# Designing a minibinder for an algal acyl-CoA-binding protein

A phenylalanine on one of the target's helices was the landmark of this site: side chains from both the second and third helices of the starting binder gathered around its ring. The target was the acyl-CoA-binding protein of Cymbomonas tetramitiformis, and the binder was a three-helix miniprotein of 71 residues. All structures and binding outcomes here were predicted by computer, and none was measured.

Target sequence: MTSIQEEFDKACQDAKKLPSSLPNEDRLYFYSHFKQATEGDISAPRPGMLDFTGKAKWDAWNQLKGMDKNDAMTKYLEKFRPMKDSCTE

Starting binder: SNPNSAADEQYEGEEFNIKIAIDAIRKFLRRVLGGGGDDEEDLDDETAEIVRKARAQLRYYEELLERLKAQ

Backbone model:
């Protein structure tokens, strides 16, 4: 009965509770798979030289170009579930 | 409605962006300076100016992050 879409939506809400110590690589992993799952391939141009945050976010999302929506949701969930168990402890 | 609007906003939040910026700037500076320390004398003027601006951004974000952690 619970669809992958429903589980993904709940995981995105629960991800707000992840600790501030989360490695930045994991932050970008969740960001990029969230964007790919909800918006698909990135369509904006890469940000300029001194927009370091924008470039990092763009690069992470662009690496997922071509990944279908359900695959992006699945990968998000596979990363999140073990962390959810640690967080609720 | 879109239940993921709030989740999208967390990736536009100040703390997220600050942490990502610090890592990205540090990687950029390491790459450009080649591990040779702080010596900018071998850089052309344009690159040296970019490095100066990147260092200023890094100091700003490091200070801002410390303020957030103190709250």
């Amino acid at each position: 009965m619970t669809s992958i879409q429903e589980e993904f939506d709940k995981a995105c809400q629960d991800a707000k509770k992840l600790p501030s110590s989360l490695p930045n690589e994991d932050r970008l992993y969740f960001y990029s798979h969230f964007k790919q799952a909800t918006e698909g391939d990135i369509s904006a141009p890469r940000p300029g030289m001194l927009d370091f945050t924008g470039k990092a976010k763009w690069d992470a999302w662009n690496q997922l170009k071509g990944m279908d929506k359900n695959d992006a949701m699945t990968k998000y969930l596979e990363k999140f579930r073990p962390m959810k168990d640690s967080c609720t402890e | 409605s879109n239940p993921n609007s709030a989740a999208d906003e967390q990736y536009e939040g100040e703390e997220f962006n600050i942490k990502i910026a610090i890592d990205a700037i540090r990687k950029f500076l390491r790459r450009v300076l080649g591990g040779g320390g702080d010596d900018e004398e071998d850089l052309d003027d344009e690159t040296a100016e970019i490095v100066r601006k990147a260092r200023a951004q890094l100091r700003y974000y490091e200070e801002l992050l410390e303020r957030l952690k103190a709250q």

That phenylalanine was target F52, contacted by binder A24, I25, F28, A54 and Q57. Elsewhere, binder Y11 lay against target F30, Y31 and F34 and hydrogen-bonded to Y76, while binder F16 met target R27, Y31 and K57. A script chose the mutations, all of them in the binder. Each design was made from and compared with the working design, the best up to that point.

## 1. I50N

I50N was expected to make little difference and was not kept. In helix 3, isoleucine had rested on target M49. Asparagine kept that contact and also reached L50, suggesting that this loop did not require a hydrophobic partner here.

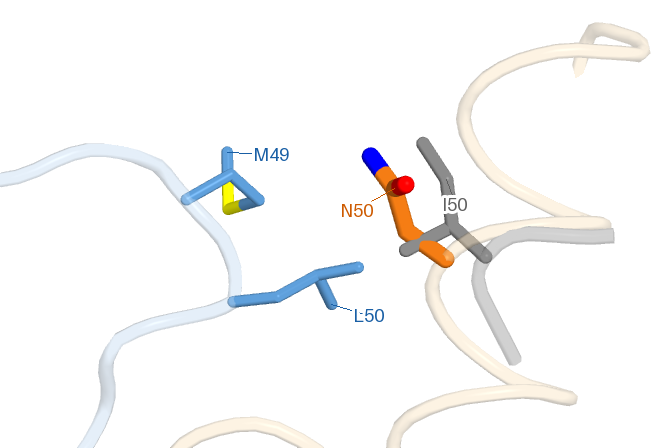
I50N beside target M49 and L50, with the old side chain in gray, the new one in orange and target residues in blue. Here and below, any dashes link polar atoms that lie close in one sampled model; a bond that most other predictions lack is treated as absent in the text.

## 2. G36D

G36D left predicted binding about the same. Neither glycine nor aspartate made steady contact with the target from this loop position.

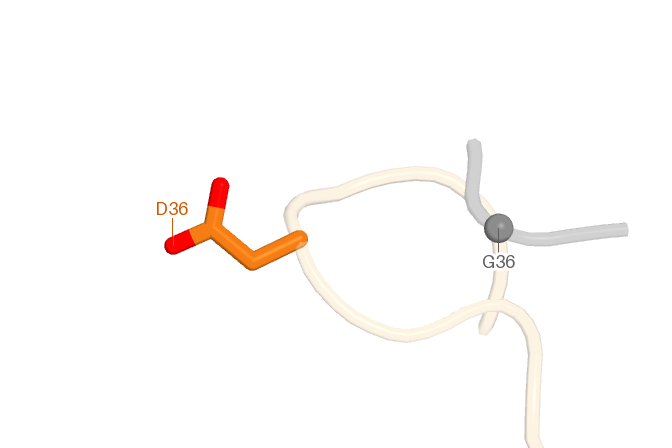
G36D, with the old binder overlaid on the new pose and no target residue near enough to draw.

## 3. K19R + D23K + I25V

K19R + D23K + I25V, all in helix 2, was expected to hurt. Arginine kept the lysine's hydrogen bonds to target S20 and N24, along with its unfavorable position near the positive R27. Binder K23 leaned on target N24, which aspartate had only grazed, and V25 still touched F52. Extra positive charge near R27 or a smaller side chain on F52 might explain the loss, but neither was tested alone.

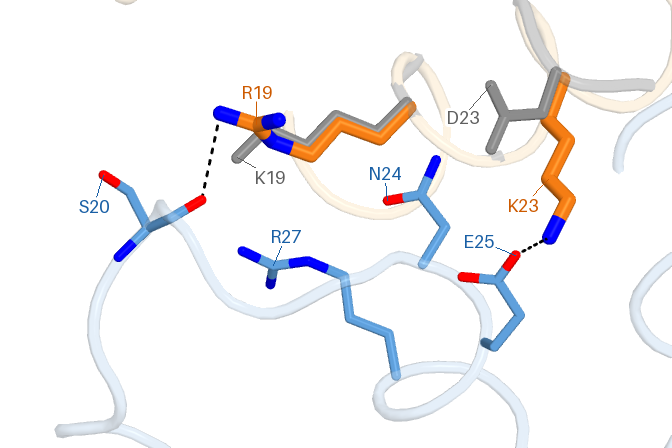
K19R and D23K near target S20, N24, E25 and R27.

## 4. E15S

No real change was predicted for E15S. The helix 2 glutamate had only brushed target S20, so serine gave up little by losing touch.

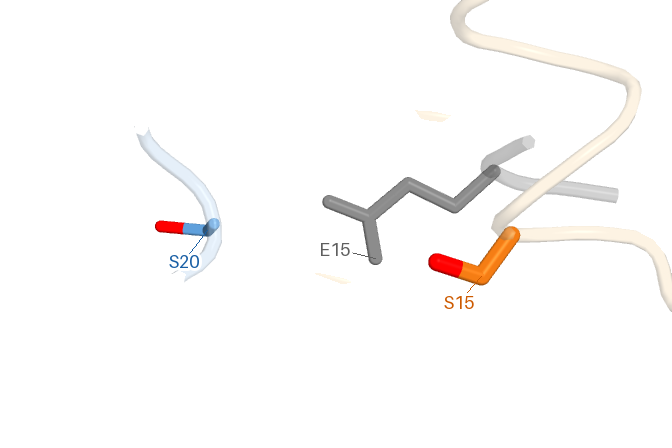
E15S near target S20.

## 5. N4S

N4S was expected to be neutral. Asparagine in the binder's opening loop had lain against target F34, whereas serine made no lasting contact. That interaction seemed dispensable at this stage.

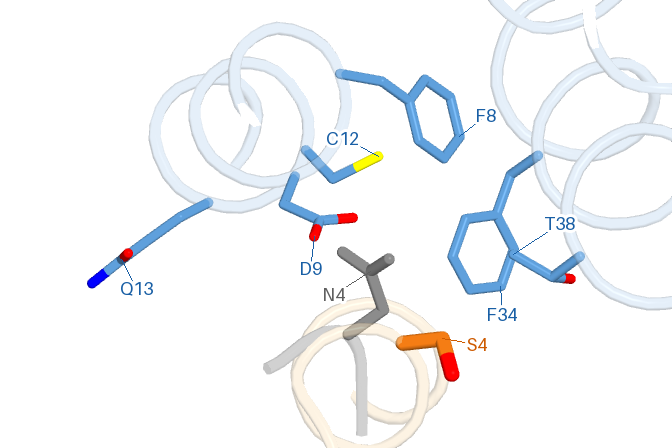
N4S with target C12, Q13, F34 and neighboring residues.

## 6. N2P + A21G + I50N

N2P + A21G + I50N was expected to help and became the working design. Loop position 2 stayed clear of the target. In helix 2, alanine had skimmed target F52 and T53, while glycine formed a backbone hydrogen bond to T53, perhaps because losing the methyl group allowed a closer approach. Binder position 50 exchanged target M49 for L50.

The gain came despite the loss of binder D8's salt bridge to target K35 and binder Q57's contacts with L50 and F52. I50N had been neutral alone, which pointed to the other mutations or to the combination.

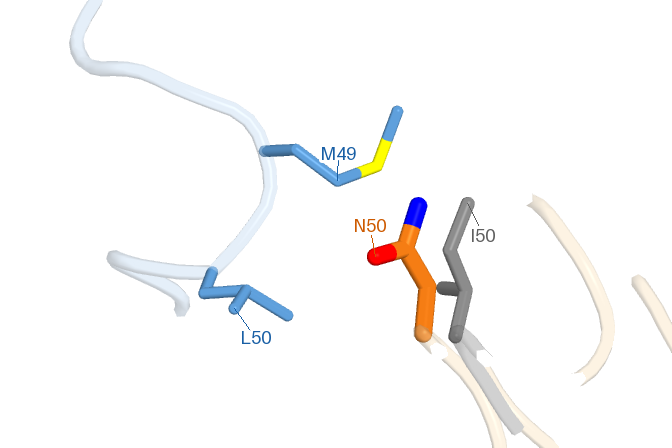
I50N beside target M49 and L50.

## 7. L29F

With L29F, predicted binding held level. Neither side chain at this helix 2 position engaged the target. Binder D8 regained its salt bridge to target K35, to no evident benefit.

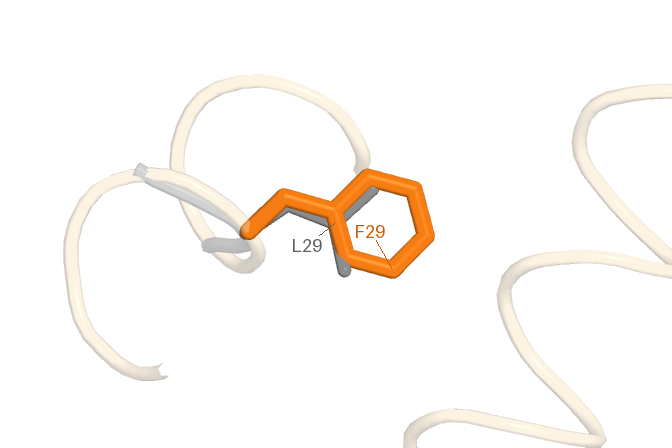
L29F, with no target residue close enough to show.

## 8. F28L

F28L was expected to hurt. The helix 2 phenylalanine had spanned target M49 and F52, but leucine reached only F52, and binder N50 lost target L50. Binder D8's salt bridge and Q57's contact with F52 returned without making up the difference. The broad aromatic ring probably covered this hydrophobic patch better.

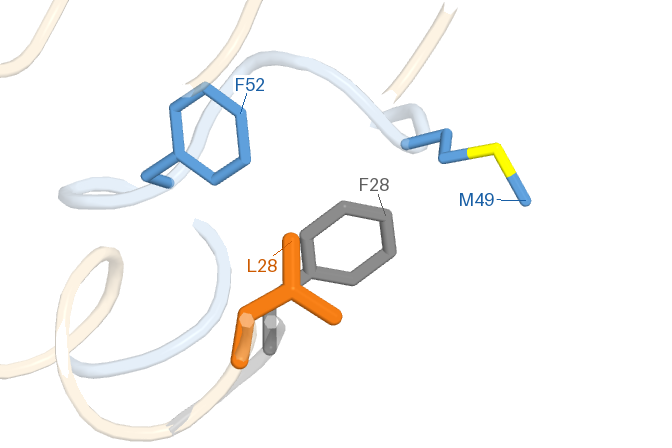
F28L beside target M49 and F52.

## 9. D8R + Q10L

The helix 1 pair D8R + Q10L was expected to help, and it was carried forward. Aspartate had sat near the like-charged target E39. Arginine formed a salt bridge there and lay against F34, though it was also near the positive K35. At position 10, glutamine's contact with target K16 gave way to a hydrophobic one between leucine and A15.

Binder N4 also settled against target C12 and F34, and Y11 against Y76. Binder Y11 and E12 lost their bonds to target K57, and I20 left T53. Better charge matching and nonpolar packing were both plausible causes of the gain.

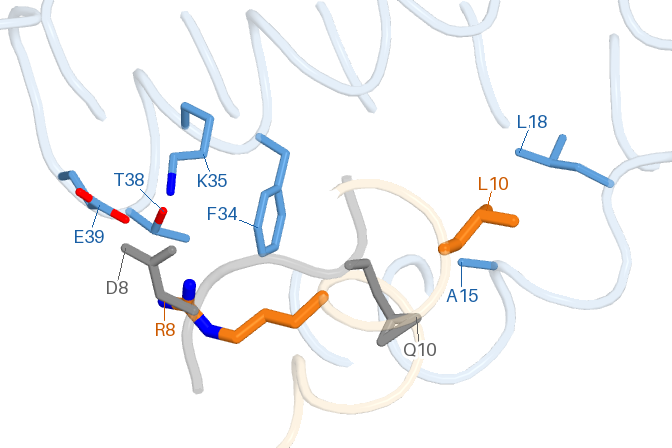
D8R and Q10L with target A15, F34, K35 and E39, the old binder overlaid on the new pose.

## 10. Y11R + F28P + K53E

Y11R + F28P + K53E was expected to hurt badly, and the complex could no longer be placed with confidence. Binder Y11 had fitted among target F30, Y31, F34 and Y76, F28 had covered M49 and F52, and K53 had touched L50. A charge in the aromatic cluster or a proline in helix 2 could each have been disruptive.

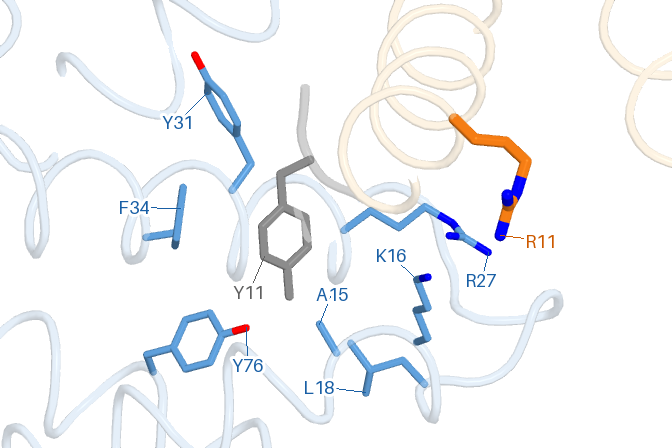
Y11R overlaid on the earlier pose, among target residues including Y31, F34 and Y76.

## 11. K53E

On its own, K53E was expected neither to help nor to hurt. Like lysine, glutamate rested on target L50 from helix 3, probably through its carbon chain. Binder Q57 recovered its contacts with target L50 and F52, while G21 lost its bond to T53. This shifted suspicion in design 10 toward the other two mutations.

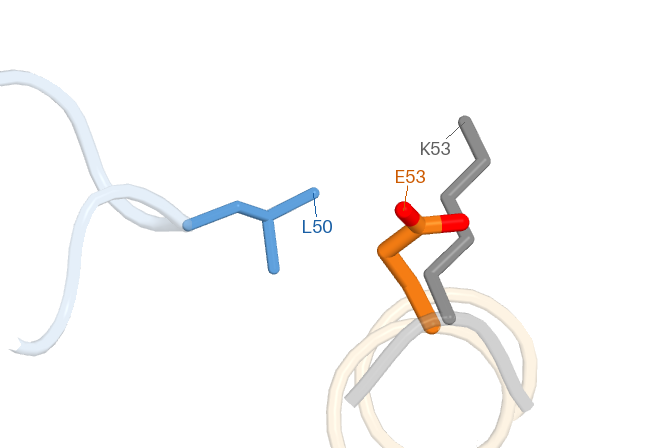
K53E beside target L50.

## 12. E12P + I25L

A large setback was predicted for E12P + I25L. Binder E12 had formed a salt bridge with target K35, albeit near E39, and proline made no steady contact. Binder L25 still met target F52. The pose shifted, with binder N4 losing target C12 and F34 and A7 losing C12. Proline lacks the backbone NH that a helix relies on and may have distorted helix 1, although I25L could have contributed.

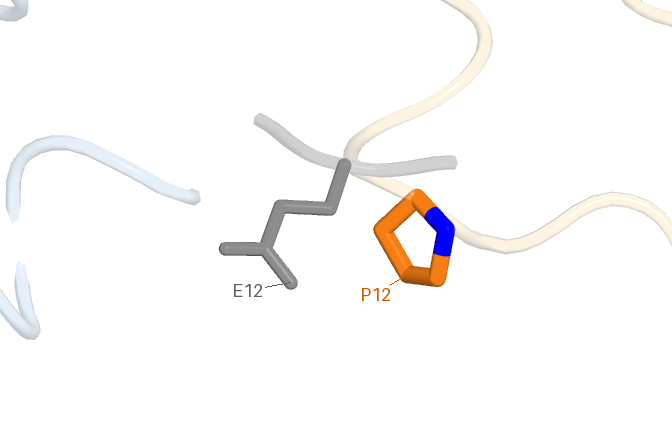
E12P, with the old binder overlaid on the new pose and no target residue within drawing range.

## 13. Y61F

Y61F had no appreciable predicted effect. Both rings barely reached target T53 from helix 3, so the hydroxyl appeared unimportant.

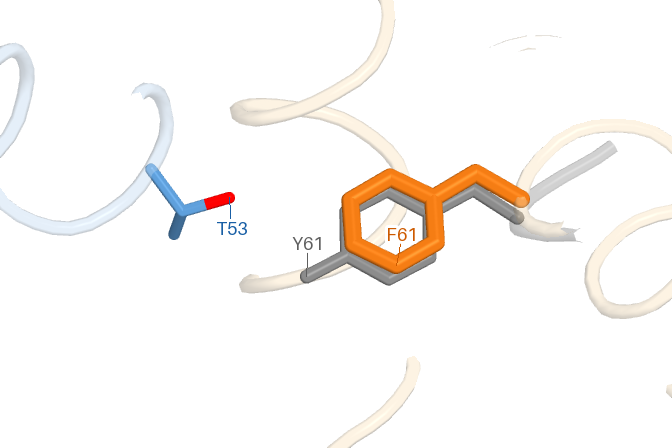
Y61F near target T53.

## 14. R8Y + E12D + A24F

R8Y + E12D + A24F was expected to hurt severely. Tyrosine gave up the arginine's contacts with target E39 and F34 and only brushed K16. Aspartate paired with target K57 instead of K35. In helix 2, phenylalanine reached past target F52 to K55 and A56.

Binder Y11, F16 and I20 gained contacts, but N4 and A7 came away from target C12, and N4 from F34. As in design 12, a loosened start to the binder accompanied the loss, with no single mutation clearly responsible.

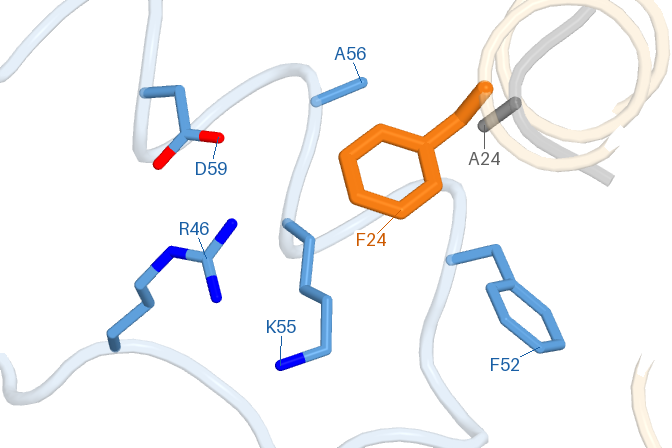
A24F with target R46, F52, K55, A56 and D59.

## 15. I20P + F28N + N50L

I20P + F28N + N50L was expected to hurt greatly and yielded no reliable binding pose. Binder I20 had lain against target N24 and L28, F28 against M49 and F52, and N50 against L50. Proline probably disturbed helix 2, and asparagine was a small, polar substitute for a ring that even leucine had not matched. Their shares of the loss could not be separated from that of N50L.

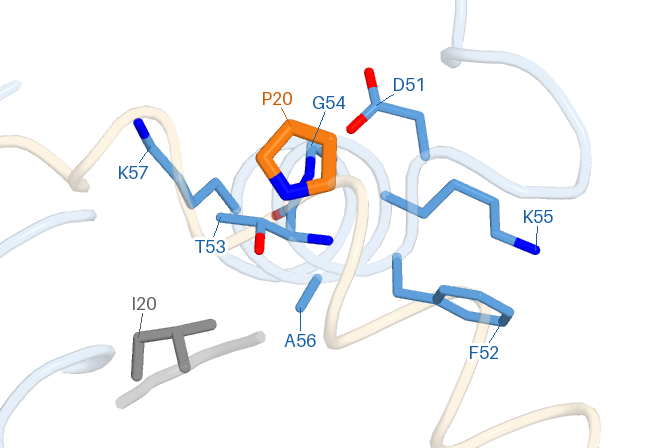
I20P overlaid on the earlier pose, near target F52, T53 and K57.

## 16. E9H + K53L + Y61M

The prediction for E9H + K53L + Y61M was essentially unchanged. Position 9 in helix 1 stayed out of contact, leucine took over the lysine's place on target L50, and methionine grazed T53 as tyrosine had. Binder D23 lost a hydrogen bond to target N24 without apparent cost.

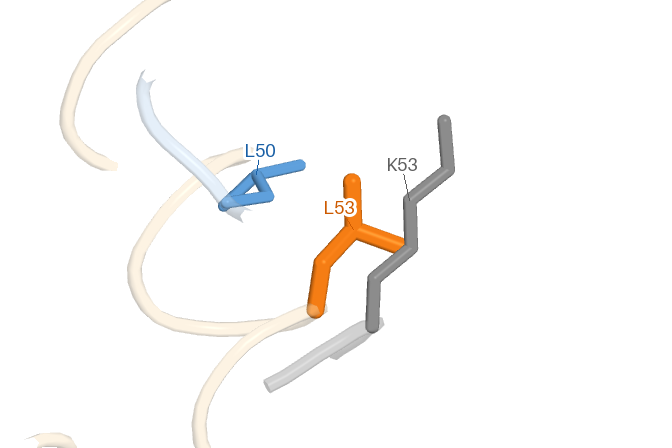
K53L beside target L50.

## 17. K19I

K19I was expected to help, and it joined the working design. The helix 2 lysine had made a backbone hydrogen bond to target N24 but placed a positive charge near R27. Isoleucine lost that bond and packed against R27, and binder I20 moved from N24 to R27 as well. The likely benefit was replacing repulsion with nonpolar contact along the arginine, which K19R in design 3 had not done.

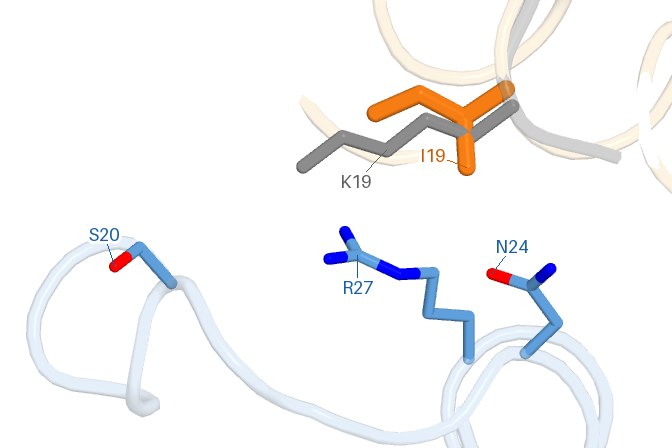
K19I with target S20, N24 and R27.

## 18. E15L + G35P + E66A

E15L + G35P + E66A was expected to leave binding much as it was. These positions, in helix 2, the following loop and helix 3, made no steady target contact before or after.

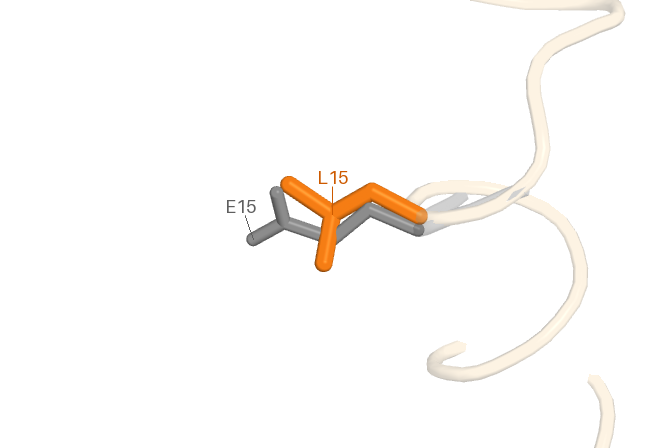
E15L, with no target residue near enough to appear.

## 19. D39N

D39N was also predicted to be neutral. The loop residue stayed off the interface with or without its charge.

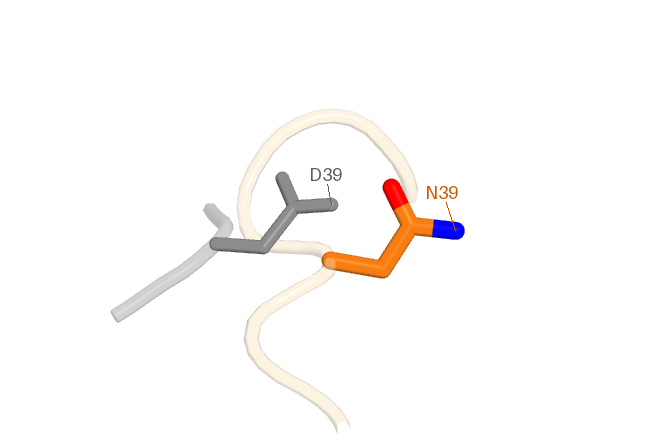
D39N, with the old binder overlaid on the new pose and no target residue nearby to draw.

## What the target wanted

Design 17 was the best overall, carrying N2P + D8R + Q10L + K19I + A21G + I50N. It was predicted to bind far better than the starting binder, with a confidently modelled interface.

Final binder: SPPNSAARELYEGEEFNIIIGIDAIRKFLRRVLGGGGDDEEDLDDETAENVRKARAQLRYYEELLERLKAQ

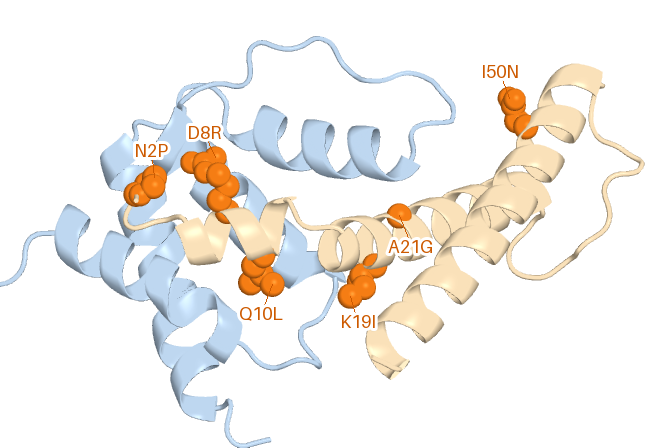
The final complex, with the target in pale blue, the binder in pale orange and side chains that differ from the start as orange spheres.

The predictions favored hydrophobic cover for target F52, supplied by binder A24, I25, A54 and especially the aromatic F28. Every improved design also kept binder Y11 in the target's aromatic cluster, F16 against R27 and Y31, and N17 bonded to T53 and K57, although none of these was varied alone. Near target R27, nonpolar side chains at binder positions 19 and 20 were favored. Arginine at 8 facing target E39, leucine at 10 on A15 and glycine at 21 beside T53 were supported only as parts of combinations.

The predictions argued against a smaller side chain at binder position 28 and a positive charge at 19. Less directly, they disfavored prolines within the contacting helices and changes that pulled the binder's first residues off target C12 and F34. Binder positions 50, 53 and 61 tolerated varied chemistry, and mutations confined to positions away from the interface brought no predicted gain.